Q: The target is the T9SS type A sorting domain-containing protein from Barnesiella intestinihominis.

Target sequence: MRIYPTTVSGELFVCGAESPIYICNLAGHIVSIIDTTEEITVVDMSRLVAGVYLVRTGDKVVRLVKL

Starting nanobody, numbered sequentially: QVQLVESGGGLVQAGGSLRLSCAVSGRTSGSMPMGWFRQAPGKEREFVAGITSSGKFSYVADSAKGRFTISRDNAKNSVYLQMDSLKPEDTALYYCAASRNKHVIFLGDGSFYKYWGQGTQVTVSS

Modelled complex:
């Protein structure tokens, strides 16, 4: 599983991750759910409020900074 | 152009049920993730439920969890919101909306949704 870039302003790339993929704010609220059916999924993050998010998939968590 | 038309709203007594439908028409390259939102007078529009384009994953807001169910029938290009155990605080104008991203449901103020219906009124009397 790879999620990049981890500091993002526009597009987030999600590779080899298990669906569903949750993006959560630091308060623990889910802000989006991603269903990937492809090897690489492109997610437009440009409208998300700037801040720190956690991306959860399966038993893995990745920290993401939205500019 | 994609058009969304809601139906199934109405007046119902508390504890009752309603089923909202959202018919999707127009040109599209495939199914889109869909959401239901609602807005009561004097309040901000809020997310109610969302469903992925395949229908495999869905999410219902905490205020409606256990009472509302979202589903879809892609052969009929339709999305449904089954509302059970209705309360007066569920009274609102209900909108369906289609996501800008074909893989992603956004749970929020609706800024990530490109197409919106005109809404269907749900009124729950006590």

A: Every structure described here, and every rise, fall or lack of change in binding, is a computational estimate rather than a measurement.

Q: Trial 1 is D109->E in the binder's CDR3, where the aspartate has no consistent contact with the target. What happens?

A: Computed binding goes up, and this becomes the running best. The glutamate finds no steady partner either, but the binder's T52 gains a hydrogen bond to target D35, and its H103 now meets target T36 and E38. Any benefit seems indirect.

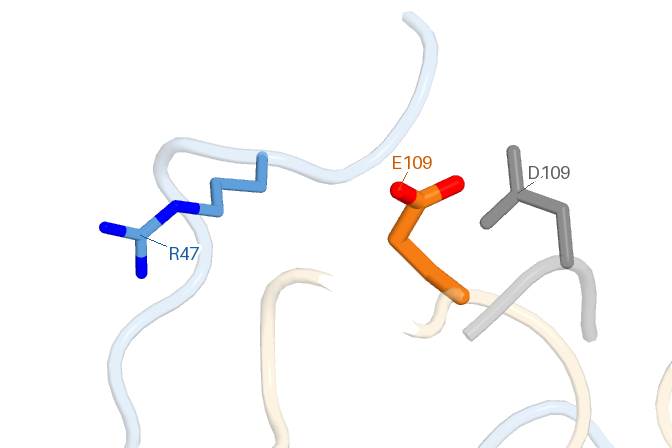
D109->E near target R47, with the old side chain gray, the new one orange and target residues blue. In every panel, a dashed line is a polar contact in that particular model; some don't hold up in repeat predictions, and the text doesn't count them.

Q: Trial 2 is F106->L in CDR3. The phenylalanine rests against target S32, V43 and L48. How does leucine fare?

A: Computed binding goes down sharply, and no reliable pose emerges. Leucine is hydrophobic too, so this patch probably needs the ring's size or flat shape.

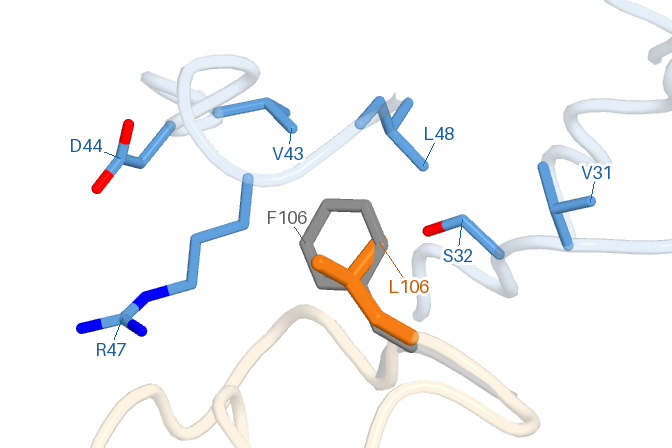
F106->L with target S32, V43 and L48.

Q: In trial 3, N101->A changes a CDR3 residue that hydrogen-bonds to the backbone of target V42. What follows?

A: Computed binding goes down. Alanine makes no lasting contact, and the binder's R100 moves away from target R47. Losing the amide's hydrogen bond may loosen the loop in this design.

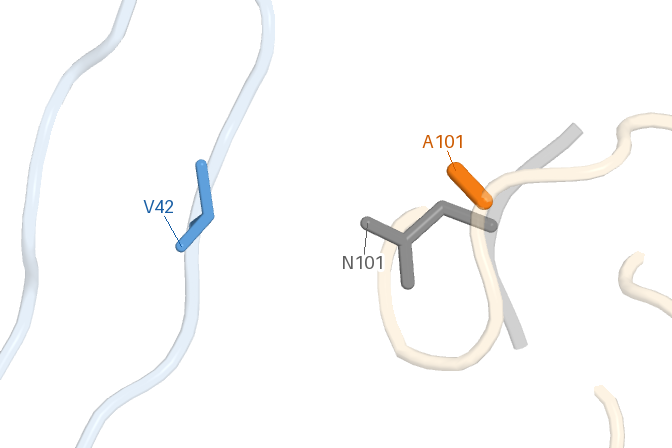
N101->A beside target V42.

Q: Trial 4 is R100->G. This CDR3 arginine sits near another positive charge, target R47. What does the swap do?

A: It sends computed binding down. Glycine has no steady contact, and the binder loses both T52's hydrogen bond to target D35 and F106's contact with target V43. Added loop flexibility may outweigh any relief from charge repulsion.

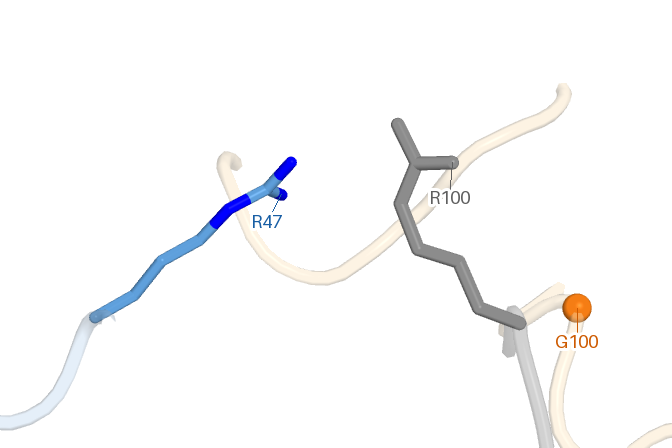
R100->G near target R47.

Q: Trial 5 moves to CDR2 with F57->L, where the ring lies against target P20 and D35. What is the result?

A: Computed binding holds about level, so the running best stays. Leucine reaches the same residues, suggesting that a ring is optional here. The binder's R100 gains contact with target R47, while its T52 and S54 lose their hydrogen bonds to target D35 and its Y59 leaves target I30.

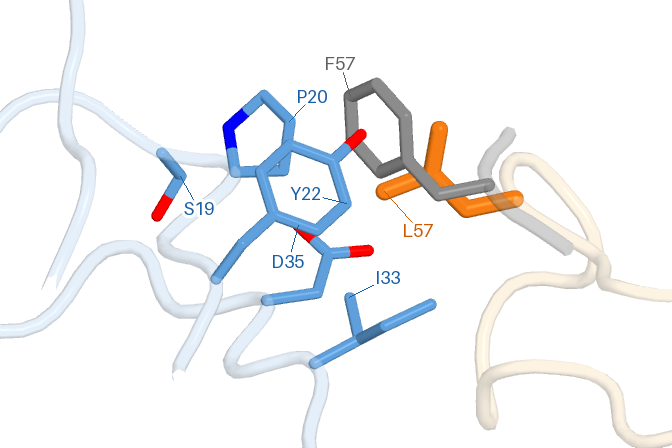
F57->L with target P20 and D35.

Q: Trial 6 is F106->D, again replacing the ring that meets target S32, V43 and L48. How does it do?

A: Computed binding goes down steeply, with no dependable placement of the binder. Aspartate is small and charged, which probably makes it a poor match for this largely hydrophobic patch.

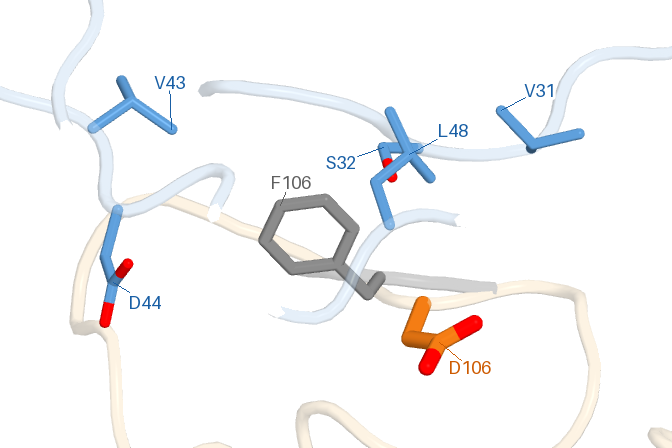
F106->D with target S32, V43 and L48.

Q: Trial 7 is S54->G + V104->L. In CDR2, S54 hydrogen-bonds to target D35; in CDR3, V104 contacts target I34 and V43. What comes of the pair?

A: Computed binding goes down a long way. Leucine keeps valine's partners, but glycine loses the hydrogen bond. Despite new contacts from the binder's Y59 and H103, its T52 and N101 lose their hydrogen bonds and its F106 leaves target V43. Weaker anchoring at D35 is a plausible cause, but the mutations' effects cannot be separated.

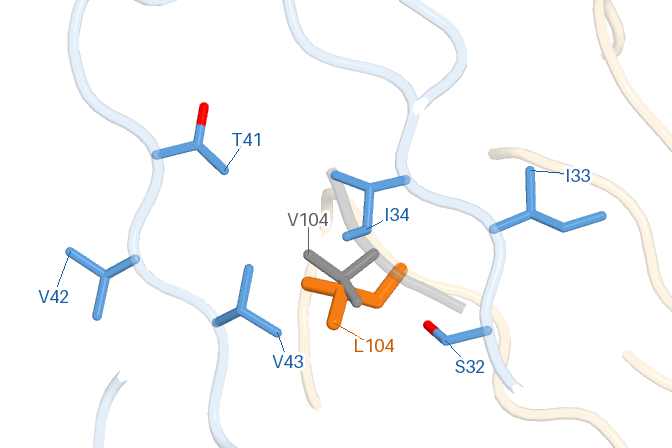
V104->L with target I34 and V43.

Q: Trial 8 is H103->Y in CDR3. The histidine pairs its backbone with that of target D35 and touches target T36, E38 and T41. What does tyrosine do?

A: Computed binding is essentially unchanged, and histidine stays. Tyrosine preserves those contacts and adds a hydrogen bond to target E38, which may bring little because water competes for exposed polar groups.

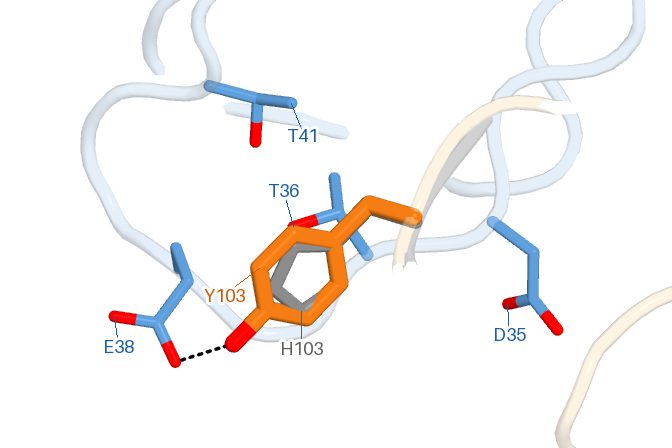
H103->Y with target D35, T36, E38 and T41.

Q: Trial 9 is I105->T. This CDR3 residue hydrogen-bonds through its backbone to target S32 and I33, and also nestles against I33. What is the effect?

A: Computed binding goes down. The hydrogen bonds survive, but the packing against target I33 disappears. Threonine is branched like isoleucine, yet probably too short and polar to cover that side chain.

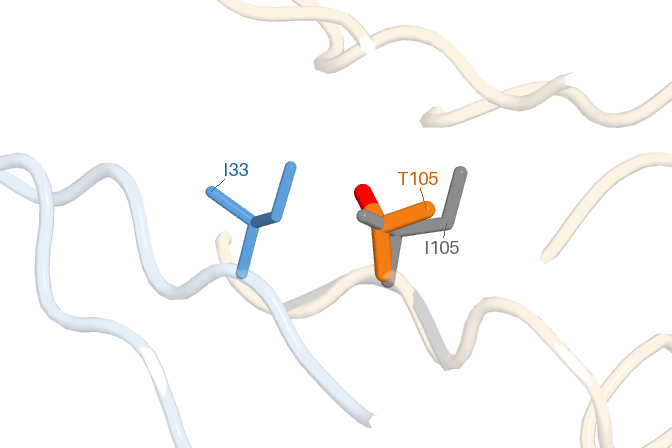
I105->T beside target I33.

Q: What about trial 10, L107->N? The CDR3 leucine lies against target I30, V31 and I33, and pairs backbones with V31.

A: Down goes computed binding. Asparagine hydrogen-bonds to the backbone of target I30 but gives up both the packing and the V31 pairing. A polar amide seems a poor trade on this greasy stretch.

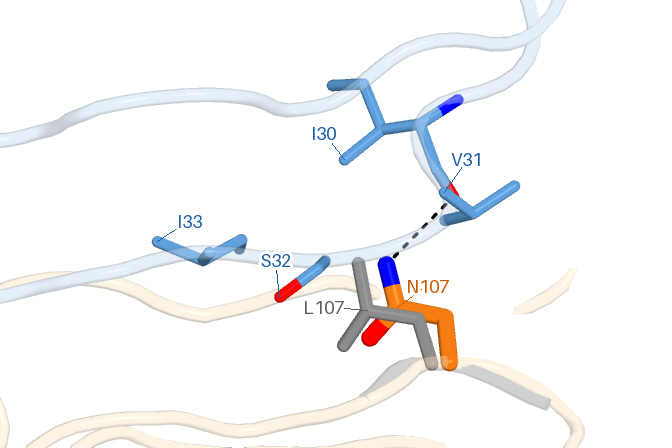
L107->N with target I30, V31 and I33.

Q: Trial 11 is T52->Q in CDR2. The threonine touches target I33 and D35 and hydrogen-bonds to the latter. How does it turn out?

A: Computed binding goes down heavily, and the complex has no trustworthy pose. Glutamine can also form hydrogen bonds, but it may be too long for the space.

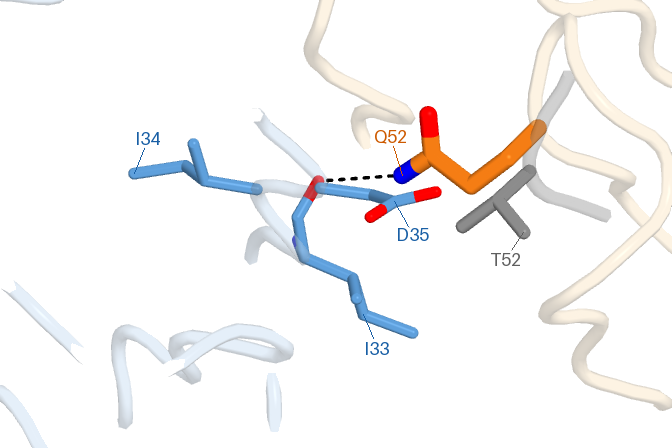
T52->Q with target I33 and D35.

Q: Trial 12 is H103->P, at the residue that pairs backbones with target D35 and meets target T36, E38 and T41. What happens?

A: There is no convincing pose, and computed binding goes far down. Proline lacks a backbone NH and restricts the chain's shape, so it probably disrupts the pairing that histidine and tyrosine both allow.

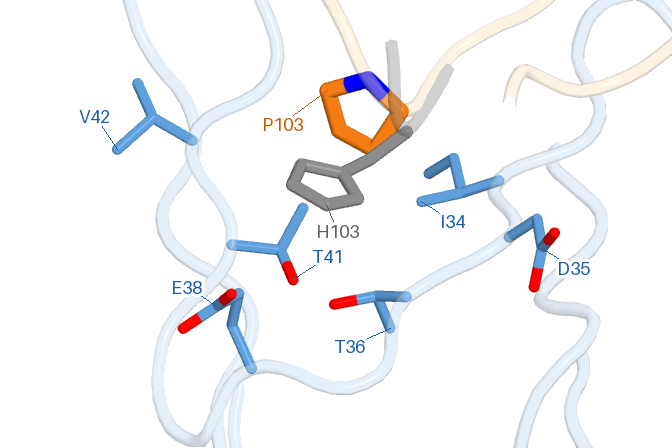
H103->P with target D35, T36, E38 and T41.

Q: Trial 13 is V104->Y, replacing the CDR3 valine that contacts target I34 and V43. What is the outcome?

A: Computed binding goes up strongly, and Y104 joins E109 in the running best. Tyrosine keeps both contacts and hydrogen-bonds to the backbone of target D44. The binder's F106 also reaches target M45, though its N101 loses the bond to target V42. The ring probably covers the hydrophobic surface while placing its hydroxyl at the polar rim.

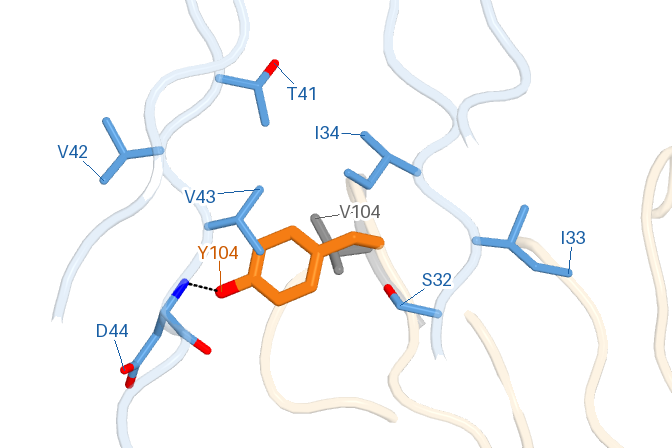
V104->Y with target I34, V43 and D44.

Q: Trial 14 is F112->V in CDR3, where the ring leans on target R47 and L48. How does valine compare?

A: Computed binding goes down substantially. Valine touches R47 but not L48. The binder's H103 loses a hydrogen bond to target T36, its R100 shifts away from target R47, and its F57 gains contact with target S19. Valine may unsettle the loop, but the contacts alone do not establish the cause.

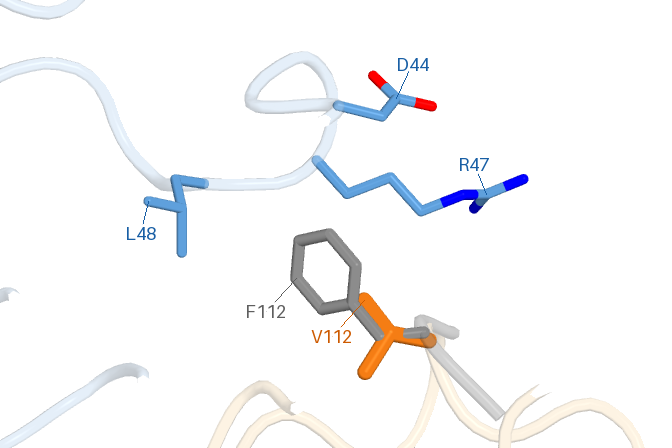
F112->V with target R47 and L48.

Q: Trial 15 repeats I105->T, now beside Y104. The isoleucine still touches target I33 and makes backbone hydrogen bonds to target S32 and I33. What happens here?

A: Computed binding goes down, this time by a wide margin. Threonine keeps the bond to S32 but loses both the packing and the backbone pairing with I33, and the binder's F112 leaves target L48. The hydrophobic side chain may help hold the paired backbones together.

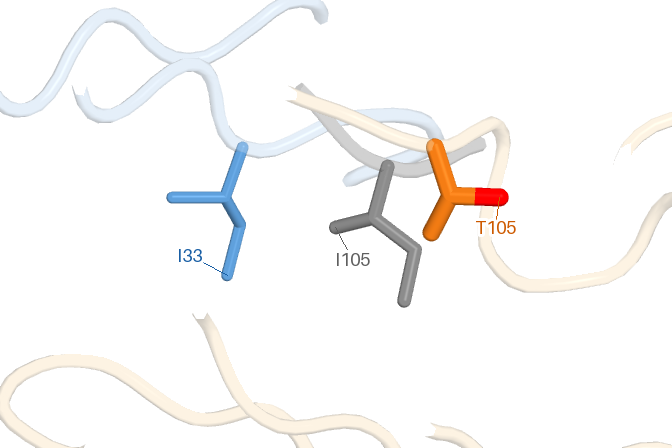
I105->T next to target I33.

Q: Trial 16 is Y104->G. The tyrosine covers target I34 and V43 and hydrogen-bonds to the backbone of target D44. What does glycine do?

A: It takes computed binding down sharply. Glycine only grazes target I33 and I34, and despite new contacts from the binder's F57 and Y59, its T52 slips off target I33 and its H103 off target T36. An unfilled space and a floppier loop are likely reasons.

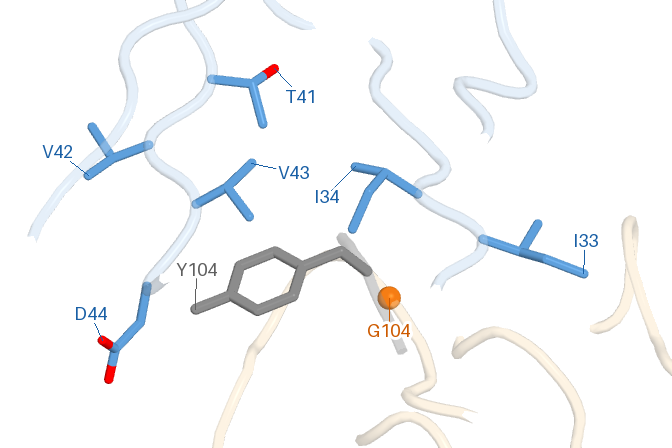
Y104->G with target I34, V43 and D44.

Q: Trial 17 is S54->T + H103->R. S54 hydrogen-bonds to target D35. H103 pairs backbones with D35, hydrogen-bonds to target T36 and also touches target E38 and T41. How do they fare?

A: Computed binding goes down greatly, leaving no credible pose. Threonine's extra methyl could crowd D35, or arginine could fit poorly despite the acidic residues nearby. Neither mutation is tested alone.

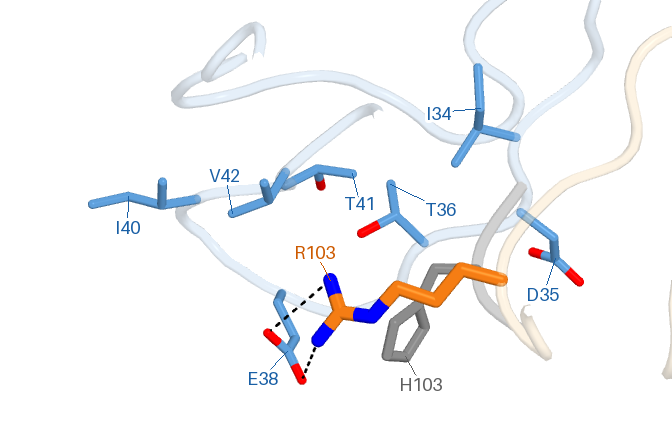
H103->R with target D35, T36, E38 and T41.

Q: Trial 18 is S58->M + F112->S. In CDR2, S58 just brushes target I33, while F112 rests on target R47 and L48. What results?

A: Computed binding goes up, and both mutations enter the running best. M58 still only brushes I33, and S112 makes slight contact with R47. The binder's neighboring S111 now settles against R47, while its H103 loses the hydrogen bond to target T36. These contacts do not clearly explain the gain, and neither mutation can take the credit alone. The ring at 112 appears dispensable here, even though valine fares badly.

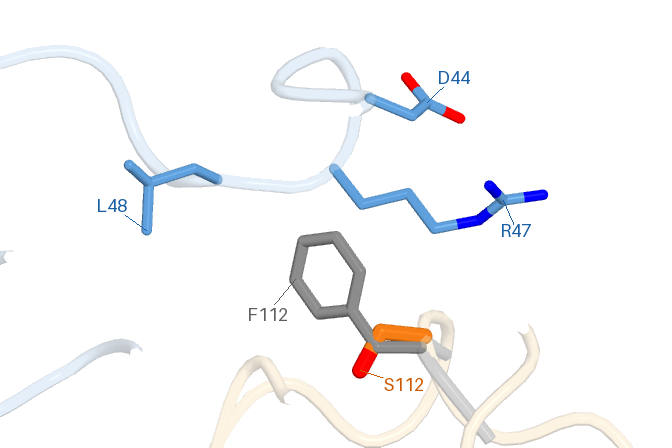
F112->S with target R47 and L48.

Q: Which design is best overall?

A: The one carrying S58->M + V104->Y + D109->E + F112->S. Its computed binding is far above that of the start, and its interface is predicted with confidence.

Final sequence: QVQLVESGGGLVQAGGSLRLSCAVSGRTSGSMPMGWFRQAPGKEREFVAGITSSGKFMYVADSAKGRFTISRDNAKNSVYLQMDSLKPEDTALYYCAASRNKHYIFLGEGSSYKYWGQGTQVTVSS

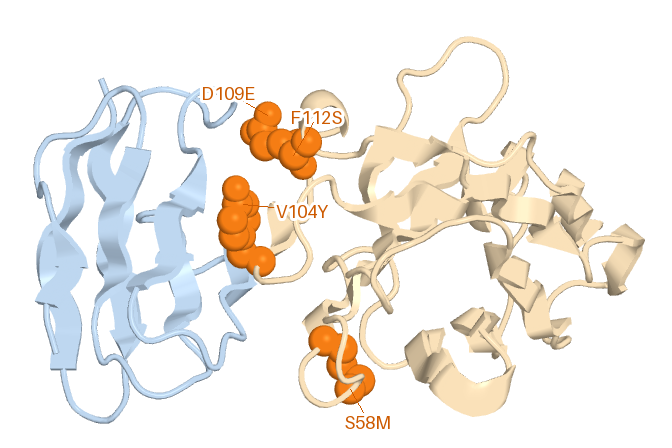
The final complex, with the target pale blue, the binder pale orange and the side chains that differ from the start as orange spheres.

Q: What does this target want from a binder?

A: The predictions favor a CDR3 whose positions 103, 105 and 107 pair backbones with target D35, I33 and V31, supported by hydrophobic side chains. Binder position 104 does best with tyrosine, covering target I34 and V43 and reaching the D44 backbone. Position 106 favors phenylalanine against target S32, V43, M45 and L48, while I105 and L107 cover target I33 and its surroundings. Position 103 accepts histidine or tyrosine.

In CDR2, they favor the small hydroxyl-bearing T52 and S54 beside target D35, although S54 is never changed alone, and either phenylalanine or leucine at 57. At the edge, glutamate is preferred to aspartate at 109 and touches target L48 in the final model, while M58 and S112 are supported only as a pair.

The predictions argue against polar replacements at binder positions 105 to 107, leucine at 106, proline at 103, glycine at 100 or 104, alanine at 101, glutamine at 52 and valine at 112.